The starting design is a 64-residue minibinder whose two helices lie across the strands and loops of an outer membrane beta-barrel protein from Hufsiella arboris. All structures and binding outcomes described here come from computation, and none has been measured.

Target sequence: MKNLLVLFVFFALSGNLAFSQSRGGSSYSTAAGLRVDFGTGWTGVGPNIKHFFNSHDAIDASLLFYDHAIGIGGEYQYNGPITGAAGLKWYAGLGPQIVFATWENGPTYLYLNPVVGLDYKITGAPIDLAFDWRPAFRLTQGTDFTAGRFGLSARFTF

Starting binder sequence: QDYEKKLAKAFLKLYLAALDFAEDDMVDQFKKSGDDKGIKKAKKIFKAMKKLAKAALEFVESQQ

Helix 1 makes most of the contacts. Its Phe11 and Tyr15 rest on a largely hydrophobic strand surface that includes the target's Leu129, Phe131 and Leu152. Farther along, the binder's Met26, Gln29 and Ser33 meet a more polar region around the target's Thr43 and Asp67. Helix 2 adds nonpolar contacts with the target's Val36, Val45, Ile122 and Ile127. Each candidate is made from the working design, the best so far, and compared with it.

## Candidate 1: one mutation in each helix

E4W+L52I changes the binder's Glu4, which lies against the target's loop residues Gly84 and Ala85, and Leu52, which touches the target's Ile127. The modelled interaction gets weaker, so the starting design stays.

Trp4 touches Ala85 and forms a backbone hydrogen bond with Gly84, Ile52 still meets Ile127, and the binder's Asp25 gains a hydrogen bond to the target's Thr43. These contacts do not explain the loss.

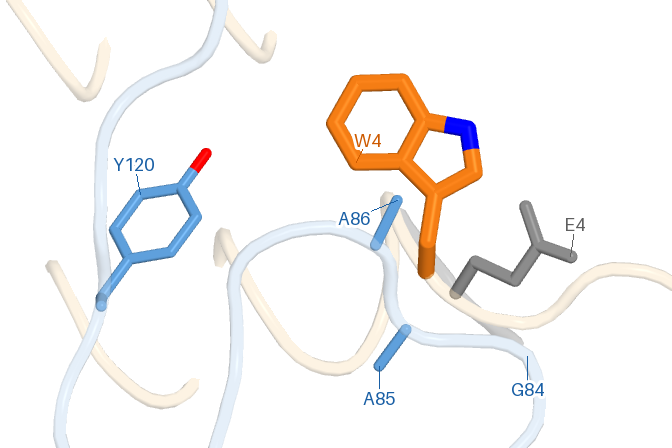
E4W beside the target's Gly84, Ala85 and Ala86, with the old side chain gray, the new one orange and target residues blue. Throughout, dashed lines are the polar contacts of just the one model drawn; the text counts only contacts that most of the models share.

## Candidate 2: two aromatics and a serine

In F11W+Y15F+S33T, the binder's Phe11 starts out nestled among the target's Leu88, Leu118, Tyr120 and Leu129 through Phe131. Tyr15 hydrogen-bonds to the backbone of the target's Ser153, and Ser33 to the target's Asp67. This is a far poorer predicted binder, with no reliable placement on the target.

Phenylalanine lacks the hydroxyl of Tyr15, and tryptophan may overfill the site of Phe11, but the three effects cannot be separated.

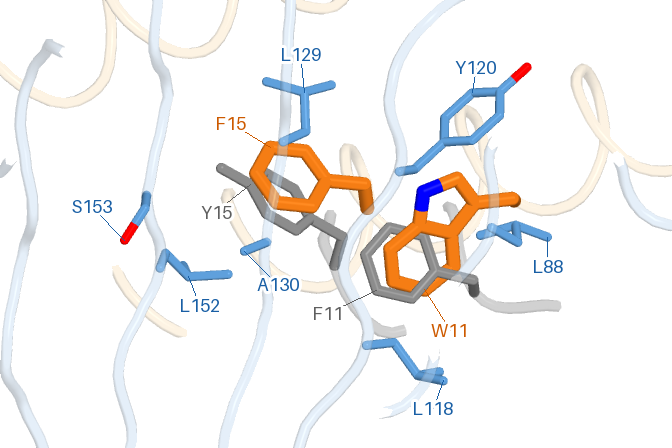
F11W and Y15F near the target's Leu118, Tyr120, Leu129 and Ser153.

## Candidate 3: positions 11 and 18

F11W+A18M enlarges both Phe11 and the binder's Ala18, whose methyl group meets the target's Phe131 and Leu152. The pair is predicted to impair binding severely.

No dependable complex emerges. Both side chains already touch the target, so extra bulk at either could hold the helix off the strands.

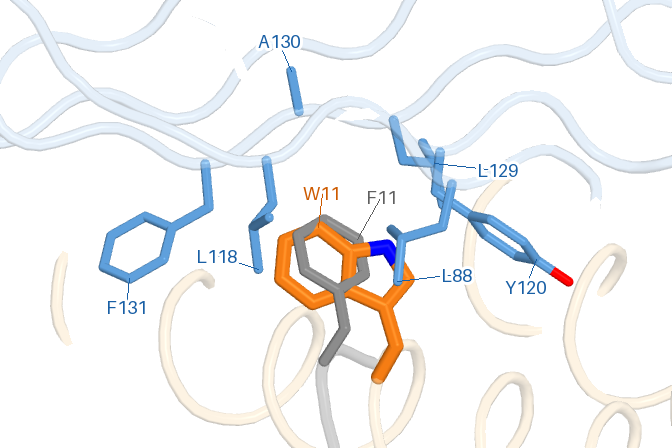
F11W among the target's Leu88, Leu118, Tyr120 and Phe131.

## Candidate 4: position 26

M26V shortens a binder side chain that lies along the target's Thr43, Gly44 and Val45. Predicted binding weakens sharply, and the binder's position becomes uncertain.

This lone mutation shows that the residue matters. Flexible methionine can stretch over the space that a glycine leaves open, whereas valine probably falls short and is also less suited to a helix.

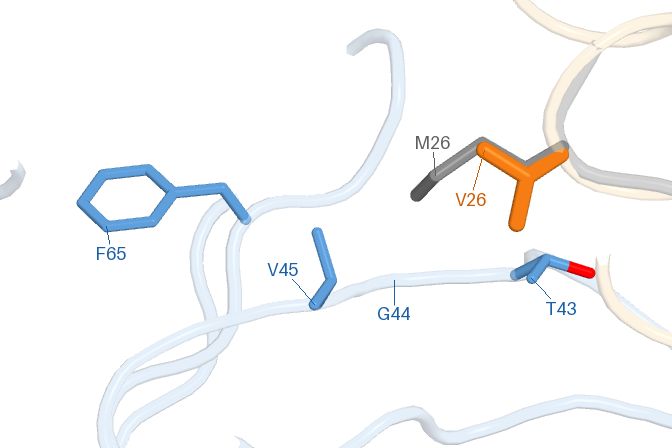
M26V, laid onto the earlier pose, by the target's Thr43, Gly44 and Val45.

## Candidate 5: trading side-chain sizes

L14W+F46L enlarges the binder's Leu14, next to the target's Phe131, and shrinks Phe46, next to the target's Val36. The modelled interaction gets much weaker.

Without a trustworthy bound structure, the cause is open. Tryptophan may crowd Phe131, or leucine may fill less of the space between the binder's helices and the strand.

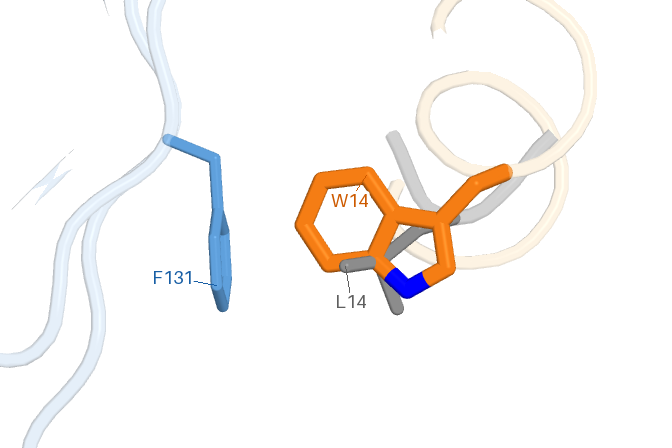
L14W next to the target's Phe131.

## Candidate 6: two added side-chain groups

A18Y+S33T puts a ring where Ala18 faces the target's Phe131 and Leu152, and adds a methyl to Ser33, the partner of the target's Asp67. The result is a much poorer predicted binder that finds no convincing fit.

Threonine keeps a hydroxyl, so crowding by tyrosine seems the likelier cause, though neither mutation is tested alone.

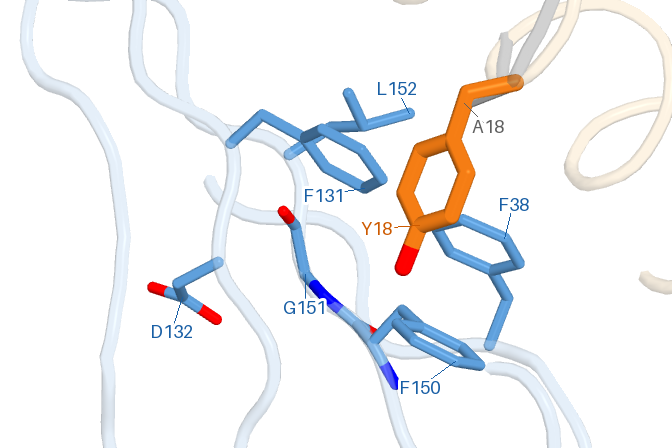
A18Y, laid onto the earlier pose, among the target's Phe38, Phe131 and Leu152.

## Candidate 7: rings on helix 1

A8W+L14Y replaces the binder's Ala8, against the target's Tyr120, and Leu14, against the target's Phe131. Together they are predicted to weaken binding greatly.

The model cannot settle on a complex. Aromatic partners can stack favorably, but only with enough room, which may be lacking here.

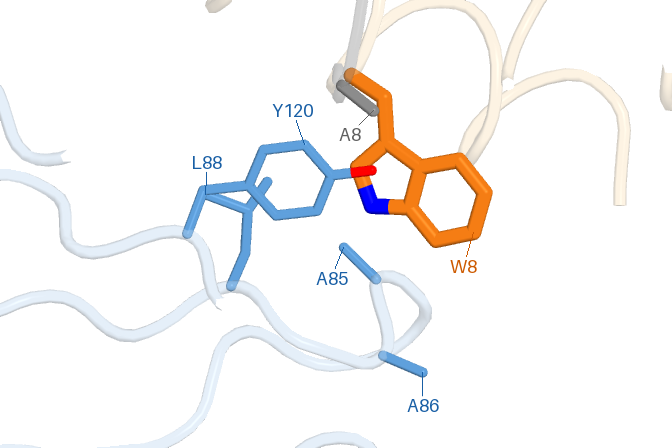
A8W near the target's Ala85, Leu88 and Tyr120.

## Candidate 8: moving a lysine

A22K+K41I alters the binder's Ala22, which touches the target's Phe38, and Lys41, which has no persistent target contact. The modelled interaction becomes far weaker, leaving no credible arrangement.

A long, charged side chain plausibly suits the close nonpolar contact at position 22 badly, although K41I could also affect the binder itself.

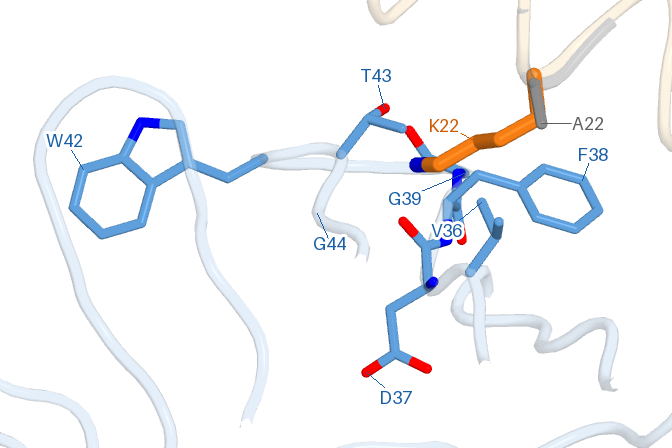
A22K, laid onto the earlier pose, near the target's Val36, Phe38 and Thr43.

## Candidate 9: amide to acid

Q29E changes the binder's Gln29, which touches the target's Trp42 and hydrogen-bonds to both the backbone and side chain of Thr43. The mutation is predicted to improve binding and enters the working design.

Glu29 keeps the same contacts. Its carboxylate may accept hydrogen bonds from Thr43 more strongly than the amide does, an inference the contacts alone cannot confirm.

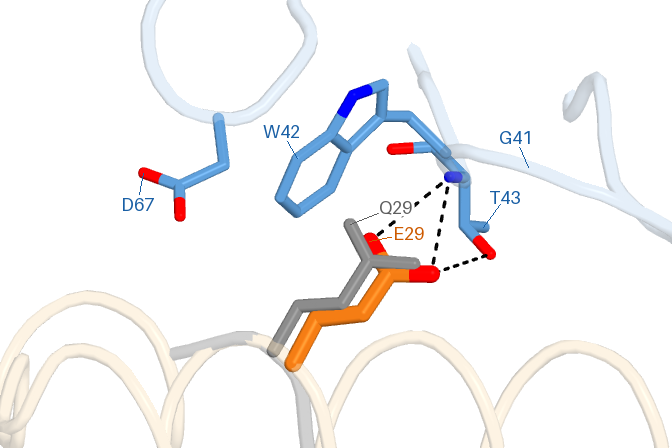
Q29E beside the target's Trp42, Thr43 and Asp67.

## Candidate 10: positions 4 and 18

E4D+A18M shortens Glu4, now touching the target's Gly84 through Ala86 and hydrogen-bonded to the Ala86 backbone. It also lengthens Ala18, beside the target's Phe131 and Leu152. Predicted binding is heavily impaired, and both mutations are dropped.

Asp4 keeps those loop contacts and adds a backbone hydrogen bond with Gly84, while Met18 also reaches the target's Phe38. More contact need not mean a better fit. Every candidate enlarging Ala18 fares badly, suggesting tight space, though each carries another mutation.

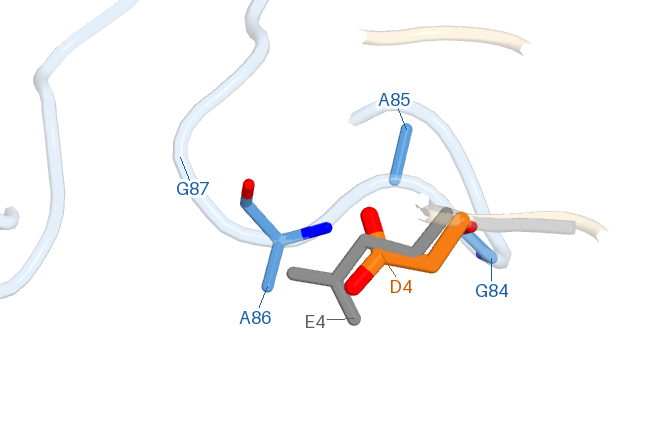
E4D beside the target's Gly84, Ala85 and Ala86.

## Candidate 11: at the margins

Y3Q+A17K replaces the binder's Tyr3, which only brushes the target's Thr83 and Gly84, and Ala17, which makes no lasting target contact. The modelled interaction gets stronger, and both mutations are carried forward.

Gln3 grazes Gly84, and Lys17 stays clear of the target. The binder's Leu7 gains contact with the target's Ala85, and Glu4 trades its hydrogen bond to Ala86 for one to Gly84. The benefit may be indirect, through a resettling of the helix tip.

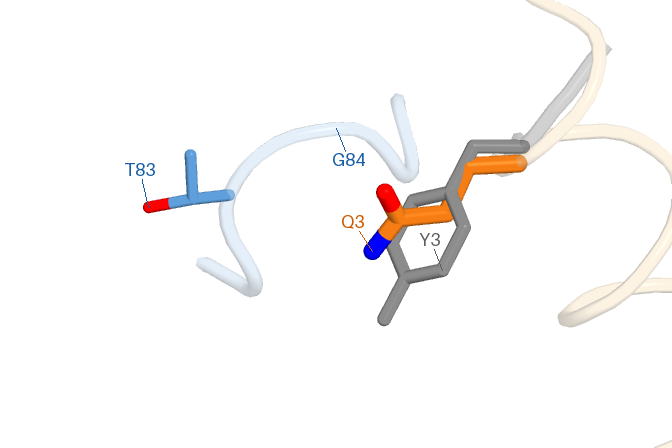
Y3Q near the target's Thr83 and Gly84.

## Candidate 12: a glycine and a methionine

A8G+D25M removes the methyl that Ala8 rests on the target's Tyr120 and replaces the binder's Asp25, in faint contact with the target's Gly39 and Thr43. This candidate is a better predicted binder and becomes the working design.

Gly8 scarcely meets Tyr120, while Met25 lies against the target's Phe38 and Gly39. The binder's Tyr15, Phe59 and Val60 gain contacts with the target's Ser153, Gly124 and Ile122, respectively. Methionine probably suits Phe38 better than an acid does, and glycine may let the helix settle closer. Either could account for the gain.

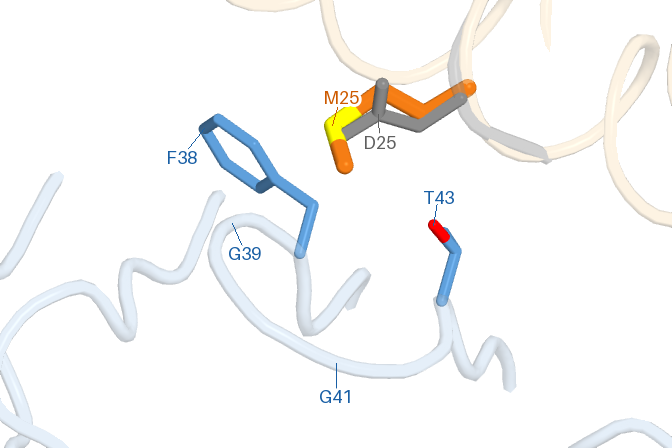
D25M beside the target's Phe38, Gly39 and Thr43.

## Candidate 13: branched side chains

A22V+F46L changes Ala22, on the target's Phe38, and Phe46, on the target's Val36. The pair is predicted to weaken binding considerably and is discarded.

Val22 touches both of those target residues, and Leu46 still meets Val36. The binder's Met49 gains contacts with the target's Leu152 through Ala154, but Met25 loses the target's Phe38 and Met26 loses Gly44. Valine may wedge helix 1 outward, or the smaller leucine may let the helices shift.

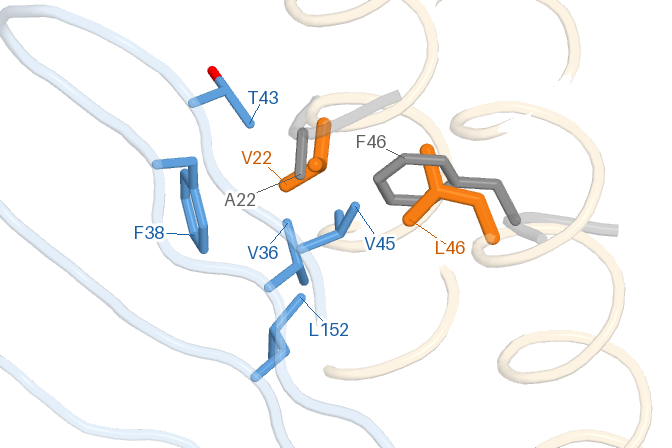
A22V and F46L near the target's Val36, Phe38 and Val45.

## Candidate 14: positions 12 and 15

L12D+Y15V alters the binder's Leu12, against the target's Tyr120, and Tyr15, which covers the target's Leu129, Ala130 and Leu152 and hydrogen-bonds to the Ser153 backbone. The modelled interaction weakens drastically, and no firm placement remains.

Aspartate brings charge to a nonpolar contact, and valine supplies neither ring nor hydroxyl. Both changes could be costly.

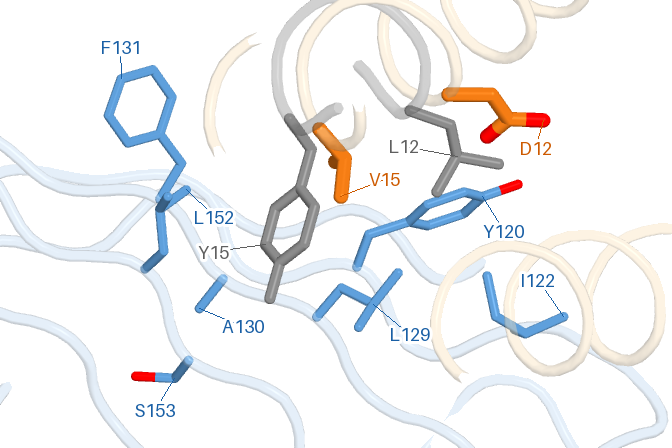
L12D and Y15V, laid onto the earlier pose, near the target's Tyr120, Leu129 and Ser153.

## Candidate 15: a ring in each helix

L7F+A53W enlarges the binder's Leu7, on the target's Ala85, and Ala53, which just reaches the target's Leu129. A far poorer predicted binder results, with no well-defined complex.

A light contact need not signal an empty pocket. Tryptophan may collide with the strands, although the effect of Phe7 is unresolved.

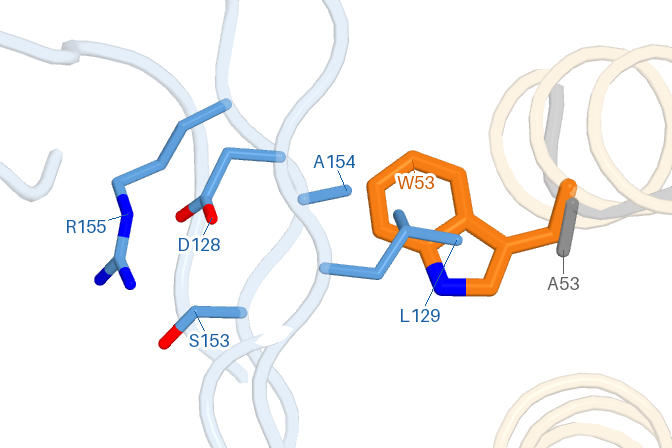
A53W, laid onto the earlier pose, by the target's Leu129, Ser153 and Ala154.

## Candidate 16: three scattered positions

K9I+F30K+F59Y changes the binder's Lys9, which has no steady partner on the target, Phe30, now barely reaching the target's Asp67, and Phe59, on the target's Ile122 and Gly124. The combination is predicted to strengthen binding, and the working design takes all three.

Lys30 forms a salt bridge with Asp67. Ile9 stays off the target, Tyr59 keeps only Ile122, and the binder's Glu29 packs less against the target's Trp42 and Thr43. Charge pairing is the most plausible source of the gain, though it is not isolated.

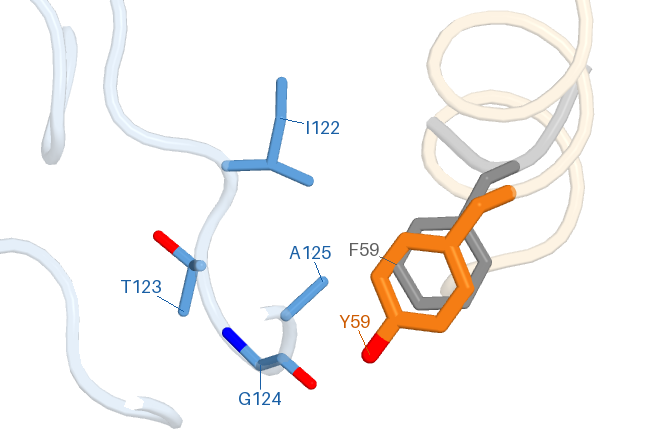
F59Y beside the target's Ile122 and Gly124.

## Candidate 17: positions 14, 33 and 59

L14I+S33R+Y59F alters Leu14, on the target's Phe131, Ser33, now only grazing the target's Asp67, and Tyr59, on the target's Ile122. Predicted binding is essentially unchanged, so the working design stands.

Arg33 forms a salt bridge with Asp67 and a hydrogen bond with the target's His68. Ile14 keeps Phe131 and Phe59 regains the target's Gly124, while Tyr15 loses its packing against the target's Ser153. A second positive charge may add little once Lys30 pairs with Asp67, or gains and losses may cancel.

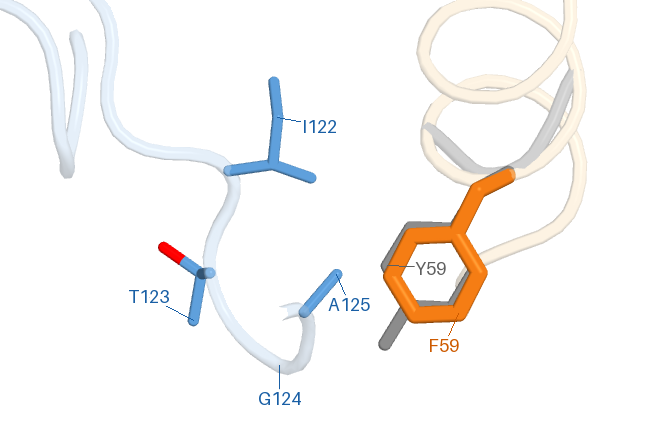
Y59F near the target's Ile122 and Gly124, with the old binder laid onto the new pose.

## The resulting design

Candidate 16 is the best overall. It carries Y3Q+A8G+K9I+A17K+D25M+Q29E+F30K+F59Y and is a far better predicted binder than the start, with a confidently modelled interface.

Final binder sequence: QDQEKKLGIAFLKLYLKALDFAEDMMVDEKKKSGDDKGIKKAKKIFKAMKKLAKAALEYVESQQ

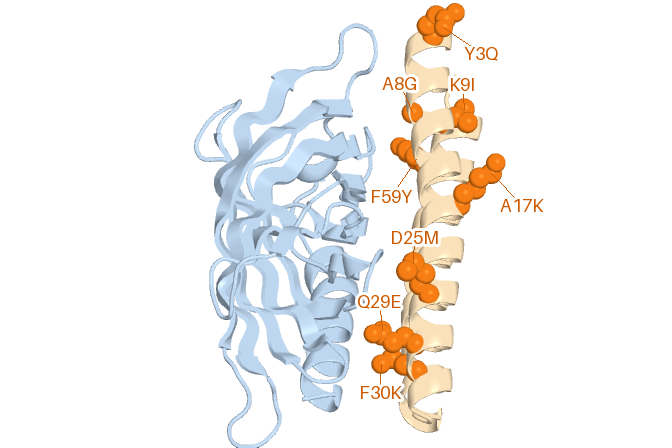
The final complex, with the target pale blue, the binder pale orange and side chains that differ from the start as orange spheres.

## What the target wants

The predictions favor keeping the nonpolar core of helix 1: Phe11 in its hydrophobic cluster, Tyr15 with its hydrogen bond to the target's Ser153, and aliphatic residues at 7, 12 and 14. Binder positions 8, 18 and 22 appear to need small side chains, and position 26 the reach of methionine. Helix 2 supports these with nonpolar contacts from Ile45, Phe46, Met49, Leu52 and an aromatic at 59.

Toward the target's loops, the predictions favor matched chemistry: glutamate at binder position 29 for Thr43, lysine at 30 for Asp67, and methionine at 25 near Phe38 and Gly39. They disfavor adding bulky rings or charges where the helices already lie close to the strands, and shortening Met26. Only M26V and Q29E are tested alone, so the other preferences are inferred from combinations.